The target is a DUF4864 domain-containing protein from Rhodobacterales.

Target sequence: MPATRPTRPARRRRDRLRPGLRLAAALALALAPAAPFPAAQAQEAGQGADLRAAIEGQLEAFLAGDVEAAWGFASPDIQGLFGSPENFGRMVRQGYPMVWAPAEWRFGELAPETTPGGPRLRQSVILRDASGALWIADYCMMPMEGGWRIDGVTLRKPESTGV

Starting minibinder sequence: DELIRMIDYLRETLTRQLDALMAIREAEEDDDGDEDPEEARRRREDEDEERAAFFMGPINLLLELRRLKRALERQ

A model of the two together, with the target as the first chain:
Amino acid sequence: MPATRPTRPARRRRDRLRPGLRLAAALALALAPAAPFPAAQAQEAGQGADLRAAIEGQLEAFLAGDVEAAWGFASPDIQGLFGSPENFGRMVRQGYPMVWAPAEWRFGELAPETTPGGPRLRQSVILRDASGALWIADYCMMPMEGGWRIDGVTLRKPESTGV
Amino acid sequence: DELIRMIDYLRETLTRQLDALMAIREAEEDDDGDEDPEEARRRREDEDEERAAFFMGPINLLLELRRLKRALERQ
């Protein structure tokens, strides 16, 4: 008879609800500021949603084994570097396994970036790989006539591995 | 002119090195059939992290060299 264990901590449910609390706090901050550039903020919000959809589309294509779909999200420079969807897929599988088969991902900071090829947007993505390790992938996003393309990915480890 | 030729030389050299590395890793994948599955998985995870670091440098440099060449050609 398990009688004297006062160990019904419902903390697992509270931990699962934490993402909703974070989103609510972020929305409150977004509504509070008297931002001096609403046009720039609206432009970044629209561009941000479109470019993140491209990143998610590629990640989902890799998870589905659809290398040709994933290839379609790559910029012309990346496509020219690897020459074919097959070679692109081999490179990602071997060199970027956390992108090839992410266990989960979450978007981070979005910022403008100037490159020799012109203006880009850099979208940080926190990736968990199949072993549970965390990575930060900085996606260099290139605007094109048909939508956003991924023009480079730079990987780094998170500085803090705390809780 | 000379800068563009140096860029092209570096691109060719890095591309050959990257192709060789990919071929080596593909041969290693084909040859792992006798290993203990759990030890093979742990070793592969460590190697994957190292490969991610060693692939990223050459690939990013190749992309930067393509961008730089294009910018120089526009002047």
């Amino acid at each position: 008879m398990p009688a004297t264990r006062p160990t019904r901590p419902a903390r697992r449910r509270r931990d699962r609800l934490r993402p909703g609390l974070r989103l609510a706090a972020a929305l409150a901050l977004a509504l509070a500021p008297a931002a001096p550039f609403p046009a720039a903020q609206a432009q970044e919000a629209g561009q941000g949603a479109d470019l993140r959809a491209a990143i998610e589309g590629q990640l989902e294509a890799f998870l589905a084994g659809d290398v040709e779909a994933a290839w379609g999200f790559a910029s012309p420079d990346i496509q020219g570097l690897f020459g074919s969807p097959e070679n692109f897929g081999r490179m990602v599988r071997q060199g970027y396994p956390m992108v090839w088969a992410p266990a989960e991902w979450r978007f981070g900071e979005l910022a403008p970036e100037t490159t020799p090829g012109g203006p880009r947007l850099r979208q940080s993505v926190i990736l968990r790989d199949a072993s549970g390790a965390l990575w930060i992938a900085d996606y260099c996003m290139m605007p094109m006539e048909g939508g956003w393309r991924i023009d480079g990915v730079t990987l780094r480890k998170p500085e803090s591995t705390g809780v | 002119d000379e800068l563009i030729r140096m860029i092209d030389y570096l691109r060719e050299t890095l591309t050959r090195q990257l192709d060789a590395l990919m071929a080596i890793r593909e041969a290693e994948e084909d040859d792992d059939g006798d290993e203990d599955p759990e030890e093979a998985r742990r070793r592969r995870e460590d190697e994957d992290e190292e490969r991610a670091a060693f692939f990223m440098g050459p690939i990013n440099l190749l992309l930067e060299l393509r961008r730089l060449k294009r910018a120089l050609e526009r002047q």

All structures and binding effects described here are predicted by computation, and none has been measured.

## Variant 1: Met56Tyr/Ile59Trp

Met56Tyr/Ile59Trp is predicted to be strongly deleterious relative to the parent sequence, the best design so far. In the parent's second helix, Met56 lies against the target's strand residues Thr154 and Leu155, while Ile59 nestles among target Phe82, Met91 and Tyr96. The variant has no reliable bound pose. Aromatic rings may be too bulky here, though either mutation could be responsible. The parent is kept.

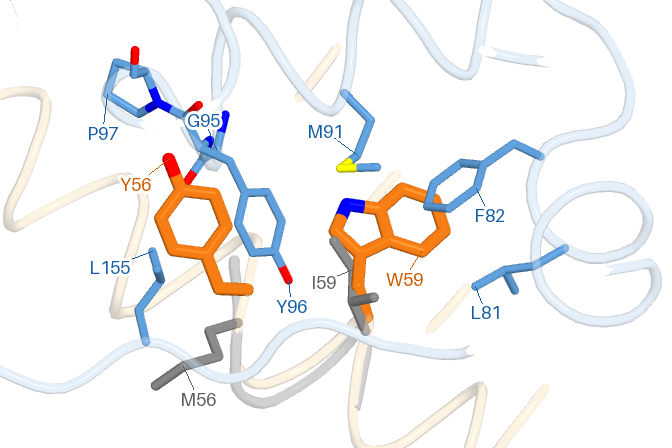
Met56Tyr/Ile59Trp laid onto the parent's pose near target Phe82, Met91, Tyr96 and Leu155, with old side chains gray, new ones orange and target residues blue. In every panel, a dashed line is a polar contact in that particular model; only those that persist from model to model count as bonds in the text.

## Variant 2: Leu62Phe/Arg66Lys

Leu62Phe/Arg66Lys is predicted to be neutral. On the second helix, Phe62 rests on target Leu81 as leucine did. Lys66 still touches target Asp77 but lacks arginine's salt bridge to it and its contact with Gly80. The binder's first helix gains contacts with target Leu81 while losing those with Arg90, Met91 and Arg93, so gains and losses may cancel. Neither mutation is adopted.

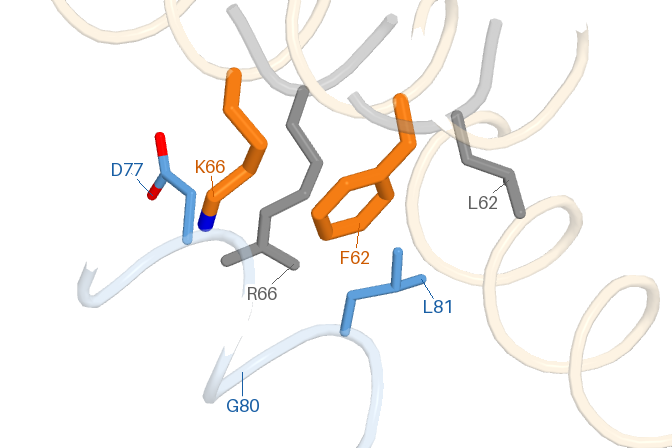
Leu62Phe/Arg66Lys beside target Asp77, Gly80 and Leu81.

## Variant 3: Glu49Asn/Phe55Trp

Glu49Asn/Phe55Trp is computed to be unfavorable. In the parent's second helix, Glu49 leans on target Trp135, and Phe55 covers target Gln94 and Gly95. The variant cannot be placed with confidence. Tryptophan may overfill the space over the glycine, or the short, polar asparagine may be a poor partner for Trp135. The parent stays.

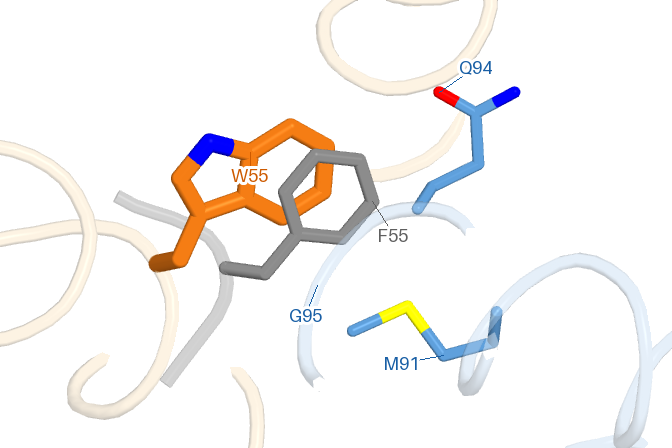
Phe55Trp near target Met91, Gln94 and Gly95.

## Variant 4: Glu45Gln/Ile59Glu

With Glu45Gln/Ile59Glu, the modelled interaction gets much weaker. Binder Glu45 originally touches Ser131 in a target loop, and glutamine is a conservative replacement. Glu59, however, brings a charge to the spot where isoleucine meets target Phe82, Met91 and Tyr96. No dependable pose emerges, and the cost of burying a carboxylate is the likelier cause. Both mutations are dropped.

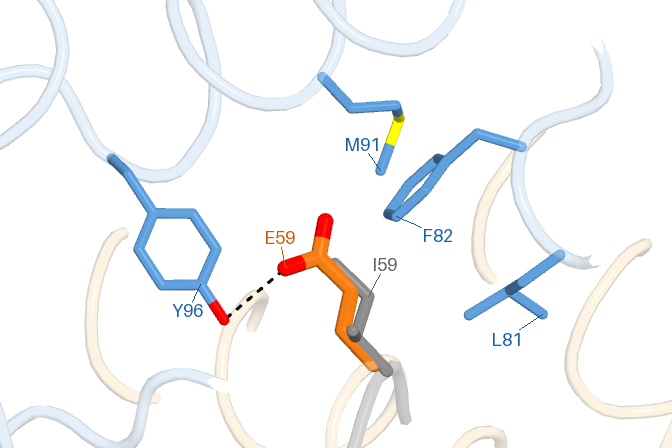
Ile59Glu among target Leu81, Phe82, Met91 and Tyr96.

## Variant 5: Met22Tyr/Arg67Tyr

Met22Tyr/Arg67Tyr is computed to be highly unfavorable. Met22, on the binder's first helix, sits against target Met91. Arg67, on the second, engages target Asp151 through a salt bridge and a backbone hydrogen bond. Tyrosine cannot replace that charge and may be too large at position 22, but the variant's pose is too uncertain to distinguish these explanations. The parent is retained.

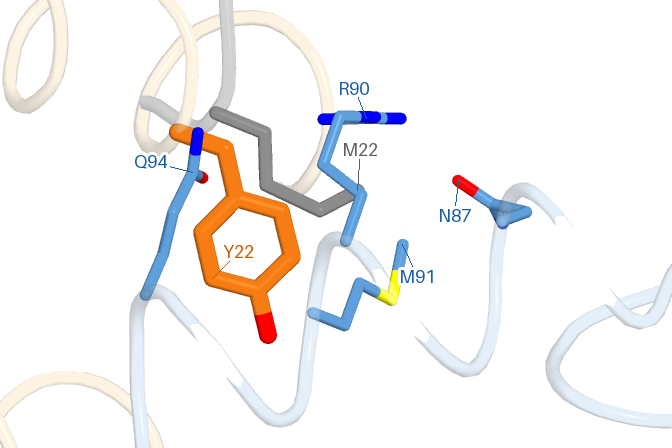
Met22Tyr near target Asn87, Arg90, Met91 and Gln94.

## Variant 6: Met22Arg/Leu68Arg

Met22Arg/Leu68Arg is predicted to be very deleterious. Binder Leu68 has no persistent contact with the target, whereas Met22 has a nonpolar one with target Met91. An arginine at position 22 would bring positive charge close to target Arg90, which could explain why no convincing pose is found. An indirect effect of Arg68 remains possible. The variant is set aside.

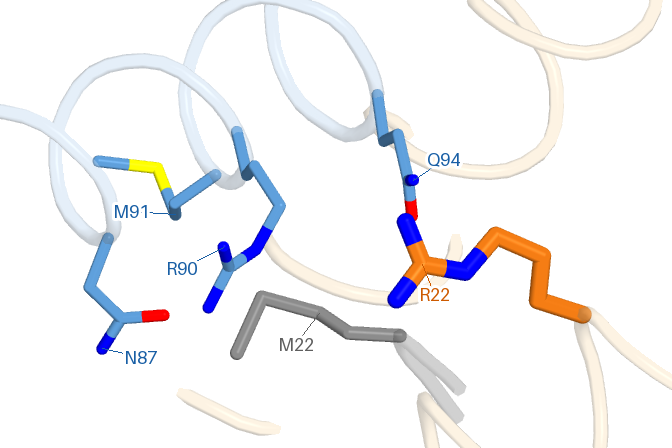
Met22Arg laid onto the parent's pose, near target Asn87, Arg90, Met91 and Gln94.

## Variant 7: Asp48Asn/Met56Asn

Asp48Asn/Met56Asn is predicted to be beneficial. Binder Asn48 keeps aspartate's contact with target Pro97 and adds a hydrogen bond to Asp129, a natural partner for a neutral amide. Asn56 stays against target Thr154 and Leu155 and hydrogen bonds to the Leu155 backbone, which the methionine side chain did not do. Binder Asn60 also gains a hydrogen bond to target Thr154. These polar pairings probably underlie the gain, though the two mutations cannot be credited separately. This variant becomes the parent sequence.

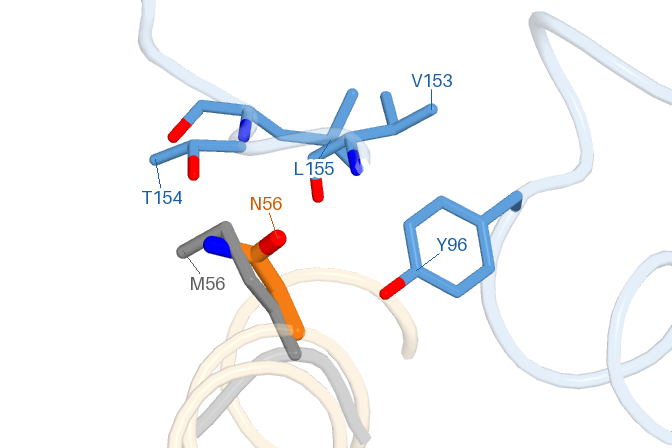
Met56Asn beside target Tyr96, Val153, Thr154 and Leu155.

## Variant 8: Asn56Asp

Asn56Asp is predicted to be neutral. Binder Asp56 preserves the contacts with target Thr154 and Leu155, including the backbone hydrogen bond, and now touches and hydrogen bonds to Tyr96. Meanwhile, binder Asn60 loses its bond to target Thr154. Position 56 seems to accept either short polar side chain, with one hydrogen bond traded for another. Asn56 stays.

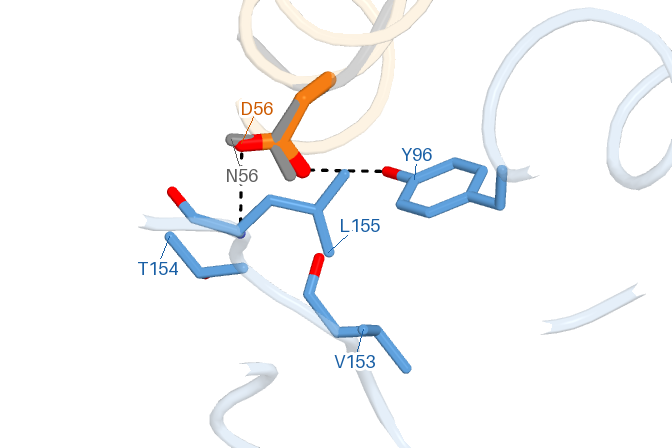
Asn56Asp next to target Tyr96, Val153, Thr154 and Leu155.

## Variant 9: Ile59Leu/Arg67Leu

The modelled interaction is far weaker with Ile59Leu/Arg67Leu, and the pose becomes unreliable. Leu59 is as hydrophobic as isoleucine but branches differently, which may alter its fit against target Phe82, Met91 and Tyr96. Leu67 can form neither the salt bridge nor the backbone hydrogen bond that arginine makes with target Asp151. Either change could account for the result, and neither is kept.

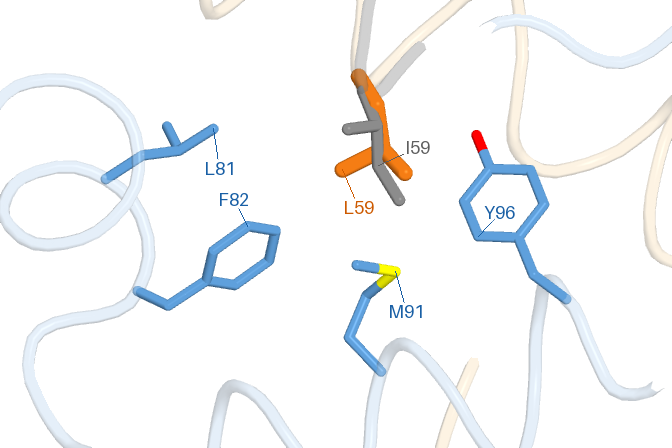
Ile59Leu surrounded by target Leu81, Phe82, Met91 and Tyr96.

## Variant 10: Leu18Ile/Arg51Glu

Leu18Ile/Arg51Glu is computed to be unfavorable. On the first helix, Leu18 has no steady partner, and Ile18 only grazes target Met91. On the second, Arg51 lies against target Gln94, which the shorter Glu51 scarcely reaches. Binder Asn48 also loses its hydrogen bond to target Asp129, and Arg41 leaves target Ser131. This looser contact may explain the decline. The parent is unchanged.

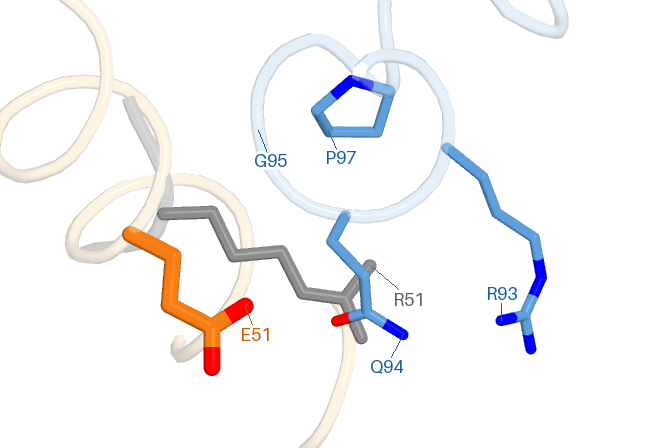
Arg51Glu near target Arg93, Gln94, Gly95 and Pro97.

## Variant 11: Asn60Glu

Asn60Glu is predicted to be strongly deleterious. In the parent, binder Asn60 hydrogen bonds to target Thr154 and to the backbone of Val153. Glutamate is longer, is charged and cannot donate a hydrogen bond, and the variant has no trustworthy pose. Because this mutation stands alone, it points directly to position 60, where the target strand appears to suit a compact amide. Asn60 is retained.

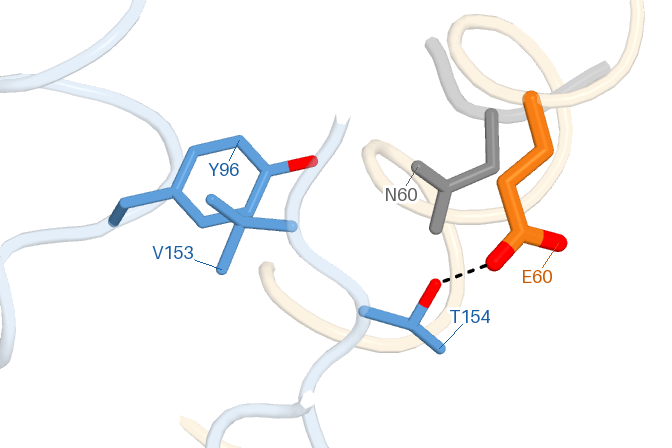
Asn60Glu beside target Tyr96, Val153 and Thr154.

## Variant 12: Arg66Val

Arg66Val makes the modelled interaction weaker. Binder Arg66 reaches target Gly80 and holds Asp77 through a salt bridge and a backbone hydrogen bond, while valine merely touches Asp77. Farther away, binder Glu26 and Glu29 lose their salt bridges to target Arg90 and Arg93. Lysine was tolerated here alongside Leu62Phe, without a salt bridge, so valine's short reach may matter more than the missing ion pair. The parent keeps Arg66.

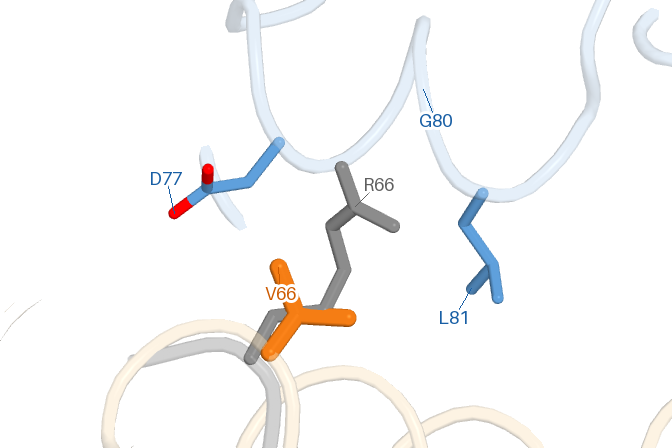
Arg66Val facing target Asp77, Gly80 and Leu81.

## Variant 13: Met22Val/Glu49Val

Met22Val/Glu49Val is computed to be favorable. Binder Val22 maintains methionine's contacts with target Arg90 and Met91 and adds Gln94. Val49 meets target Trp135 as glutamate did, but offers the ring an uncharged, nonpolar surface. Elsewhere, binder Asn56 gains contact with target Tyr96, while Ile59 slips off Met91. Compact hydrophobic residues plausibly suit both sites, in keeping with the earlier variants there, although their separate effects are unknown. Both valines are carried forward.

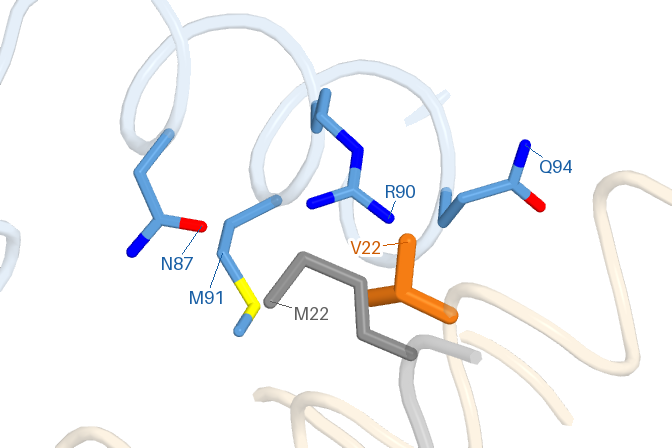
Met22Val near target Asn87, Arg90, Met91 and Gln94.

## Variant 14: Ala52Leu/Asn60Leu

Ala52Leu/Asn60Leu is predicted to be deleterious. Binder Ala52 touches target Trp135, and leucine extends to Leu155 and Arg156 as well. However, binder Val49 loses Trp135 and Asn48 loses target Pro97, suggesting that the larger residue displaces its neighbors. Asn60 only skims target Val153 and Thr154 in this parent, and Leu60 just brushes Thr154, with no side-chain capacity for hydrogen bonding. The parent sequence stands.

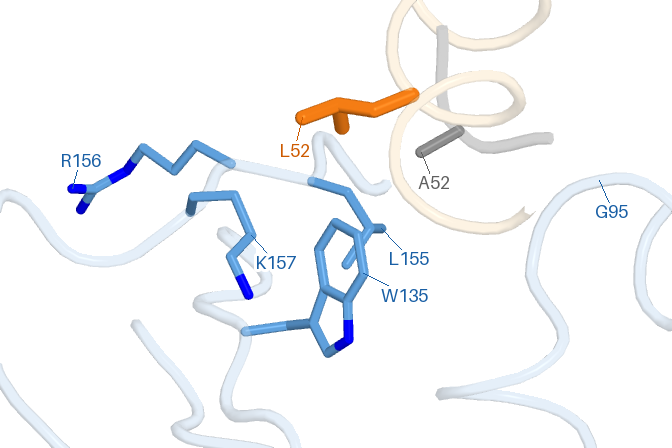
Ala52Leu near target Trp135, Leu155 and Arg156.

## Variant 15: Arg11Met/Asp19Phe

With Arg11Met/Asp19Phe on the first helix, the modelled interaction gets stronger. Arg11 has no lasting target contact, and Met11 only grazes target Leu81. Asp19 makes slight contact with target Asn87 and Met91, whereas Phe19 settles against both and reaches Phe82. Binder Ile59 also regains target Met91. An aromatic ring covering this hydrophobic patch is the more likely source of the gain, though it is not tested alone. Both mutations enter the parent sequence.

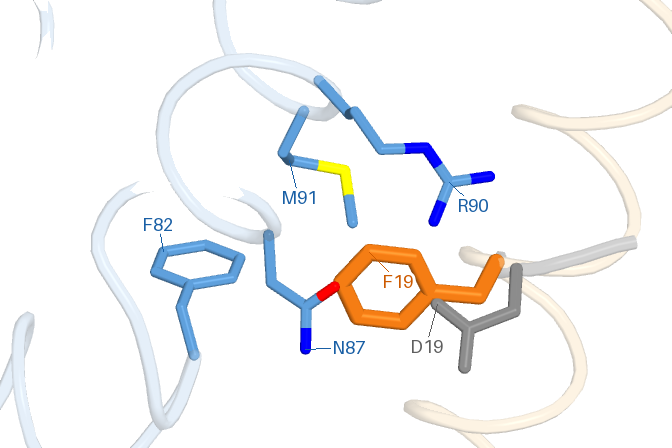
Asp19Phe among target Phe82, Asn87, Arg90 and Met91.

## Variant 16: Glu29Tyr/Ile59Leu

Glu29Tyr/Ile59Leu is computed to be very unfavorable. Binder Glu29 forms a salt bridge with target Arg93 and a hydrogen bond with Gln94, while Tyr29 finds no stable partner. Leu59 keeps target Phe82 and Tyr96 but misses Met91, and binder Asn56 loses its hydrogen bonds to target Tyr96 and the Val153 backbone. Variant 2 lost the Arg93 salt bridge with little net effect, which casts some suspicion on leucine's shape, but both mutations may contribute. Neither is adopted.

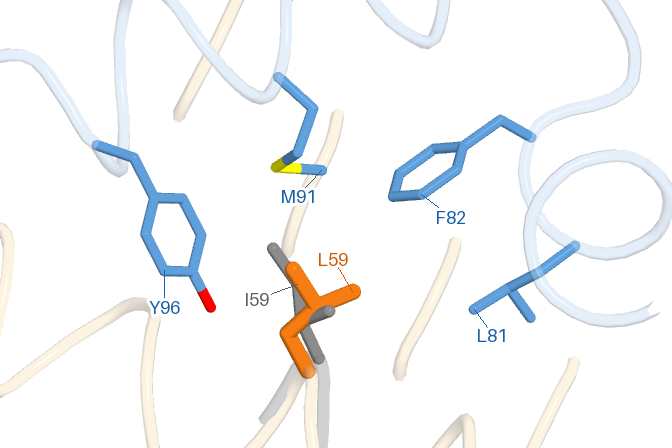
Ile59Leu near target Leu81, Phe82, Met91 and Tyr96.

## Variant 17: Phe19Glu/Asn60Ala

Phe19Glu/Asn60Ala is predicted to be highly deleterious. Binder Glu19 gives up phenylalanine's packing against target Phe82 and Asn87 and hardly touches Met91. Ala60 cannot make asparagine's hydrogen bond to target Thr154. Binder Arg51, Phe55 and Asn56 also lose contacts, with target Gln94, Met91 and Tyr96 respectively. Stripping away hydrophobic cover and a polar anchor together probably loosens the interface. The parent is kept.

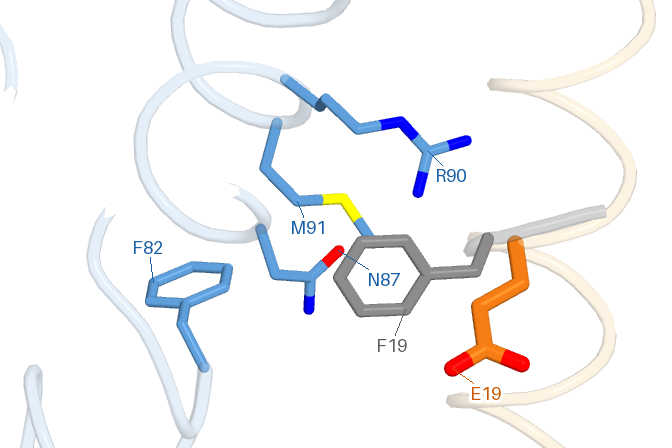
Phe19Glu beside target Phe82, Asn87, Arg90 and Met91.

## Variant 18: Thr15Met

Thr15Met is predicted to be beneficial. On the binder's first helix, Thr15 barely reaches target Leu81, but the longer, flexible methionine lies against both Leu81 and Phe82. Binder Arg67 also gains a salt bridge with target Asp77. The improvement belongs to this single mutation and probably reflects fuller coverage of the hydrophobic patch beside binder Phe19. The variant becomes the new parent.

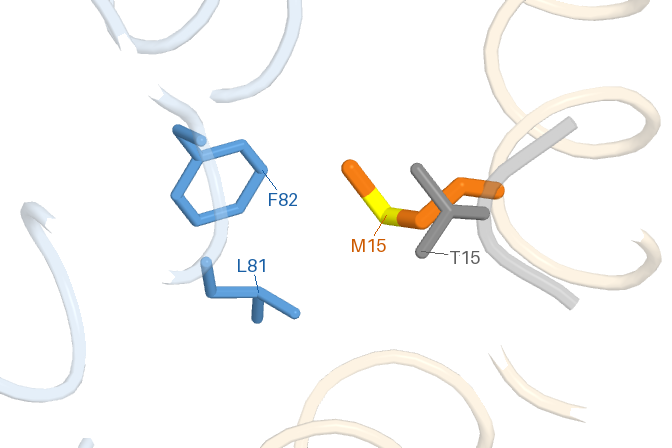
Thr15Met next to target Leu81 and Phe82.

## Variant 19: Arg66Tyr

Arg66Tyr is predicted to be neutral. Binder Tyr66 spans target Asp77, Gly80 and Leu81 as arginine does, but without the salt bridge or backbone hydrogen bond to Asp77. Binder Phe19 also loses target Phe82. Together with the lysine and valine variants, this suggests that position 66 needs enough size more than it needs a charge. Arg66 remains.

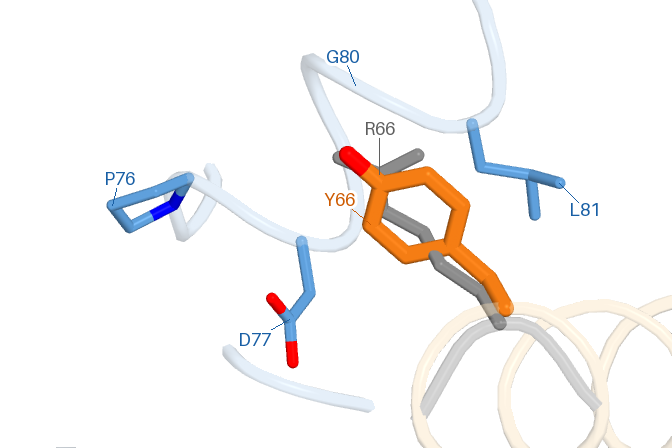
Arg66Tyr near target Pro76, Asp77, Gly80 and Leu81.

## The resulting design

The best design overall is variant 18, which carries Arg11Met/Thr15Met/Asp19Phe/Met22Val/Asp48Asn/Glu49Val/Met56Asn. It has a confidently modelled interface and is predicted to bind far better than the starting design.

Final sequence: DELIRMIDYLMETLMRQLFALVAIREAEEDDDGDEDPEEARRRREDENVERAAFFNGPINLLLELRRLKRALERQ

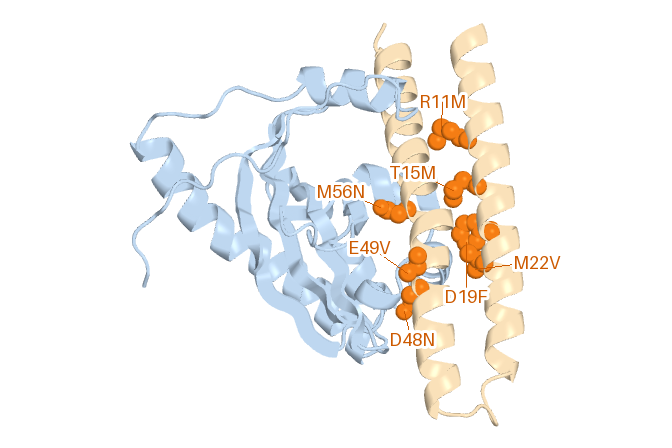
The whole final complex, with the target pale blue, the binder pale orange and side chains that differ from the start shown as orange spheres.

## What the predictions favor

The predictions favor close nonpolar coverage of target Leu81, Phe82, Met91 and Tyr96. The binder's first helix supplies a flexible methionine at 15, an aromatic ring at 19 and a compact valine at 22. The second supplies Phe55, Ile59, Leu62 and Leu63. Every variant replacing Ile59 fares much worse, even with leucine, although each also carries a second mutation.

Along target Val153 to Leu155, short hydrogen-bonding side chains are preferred: asparagine or aspartate at binder position 56, and asparagine at 60. Binder Asn48 pairs with target Asp129, while the small, nonpolar Val49 and Ala52 meet Trp135.

Around this core, charges are complementary. Binder Glu26 and Glu29 face target Arg90 and Arg93, and binder Arg66, Arg67 and Arg70 face Asp77, with Arg67 also reaching Asp151. Position 66 accepts other large residues, whereas both variants that remove Arg67 are strongly disfavored.

The clearest substitutions to avoid, each tested alone, are glutamate at binder position 60 and valine at 66. Paired mutations also argue against charge at 19, 22 or 59, against glutamate at 51, and against extra bulk at 22, 52, 55, 56 or 59.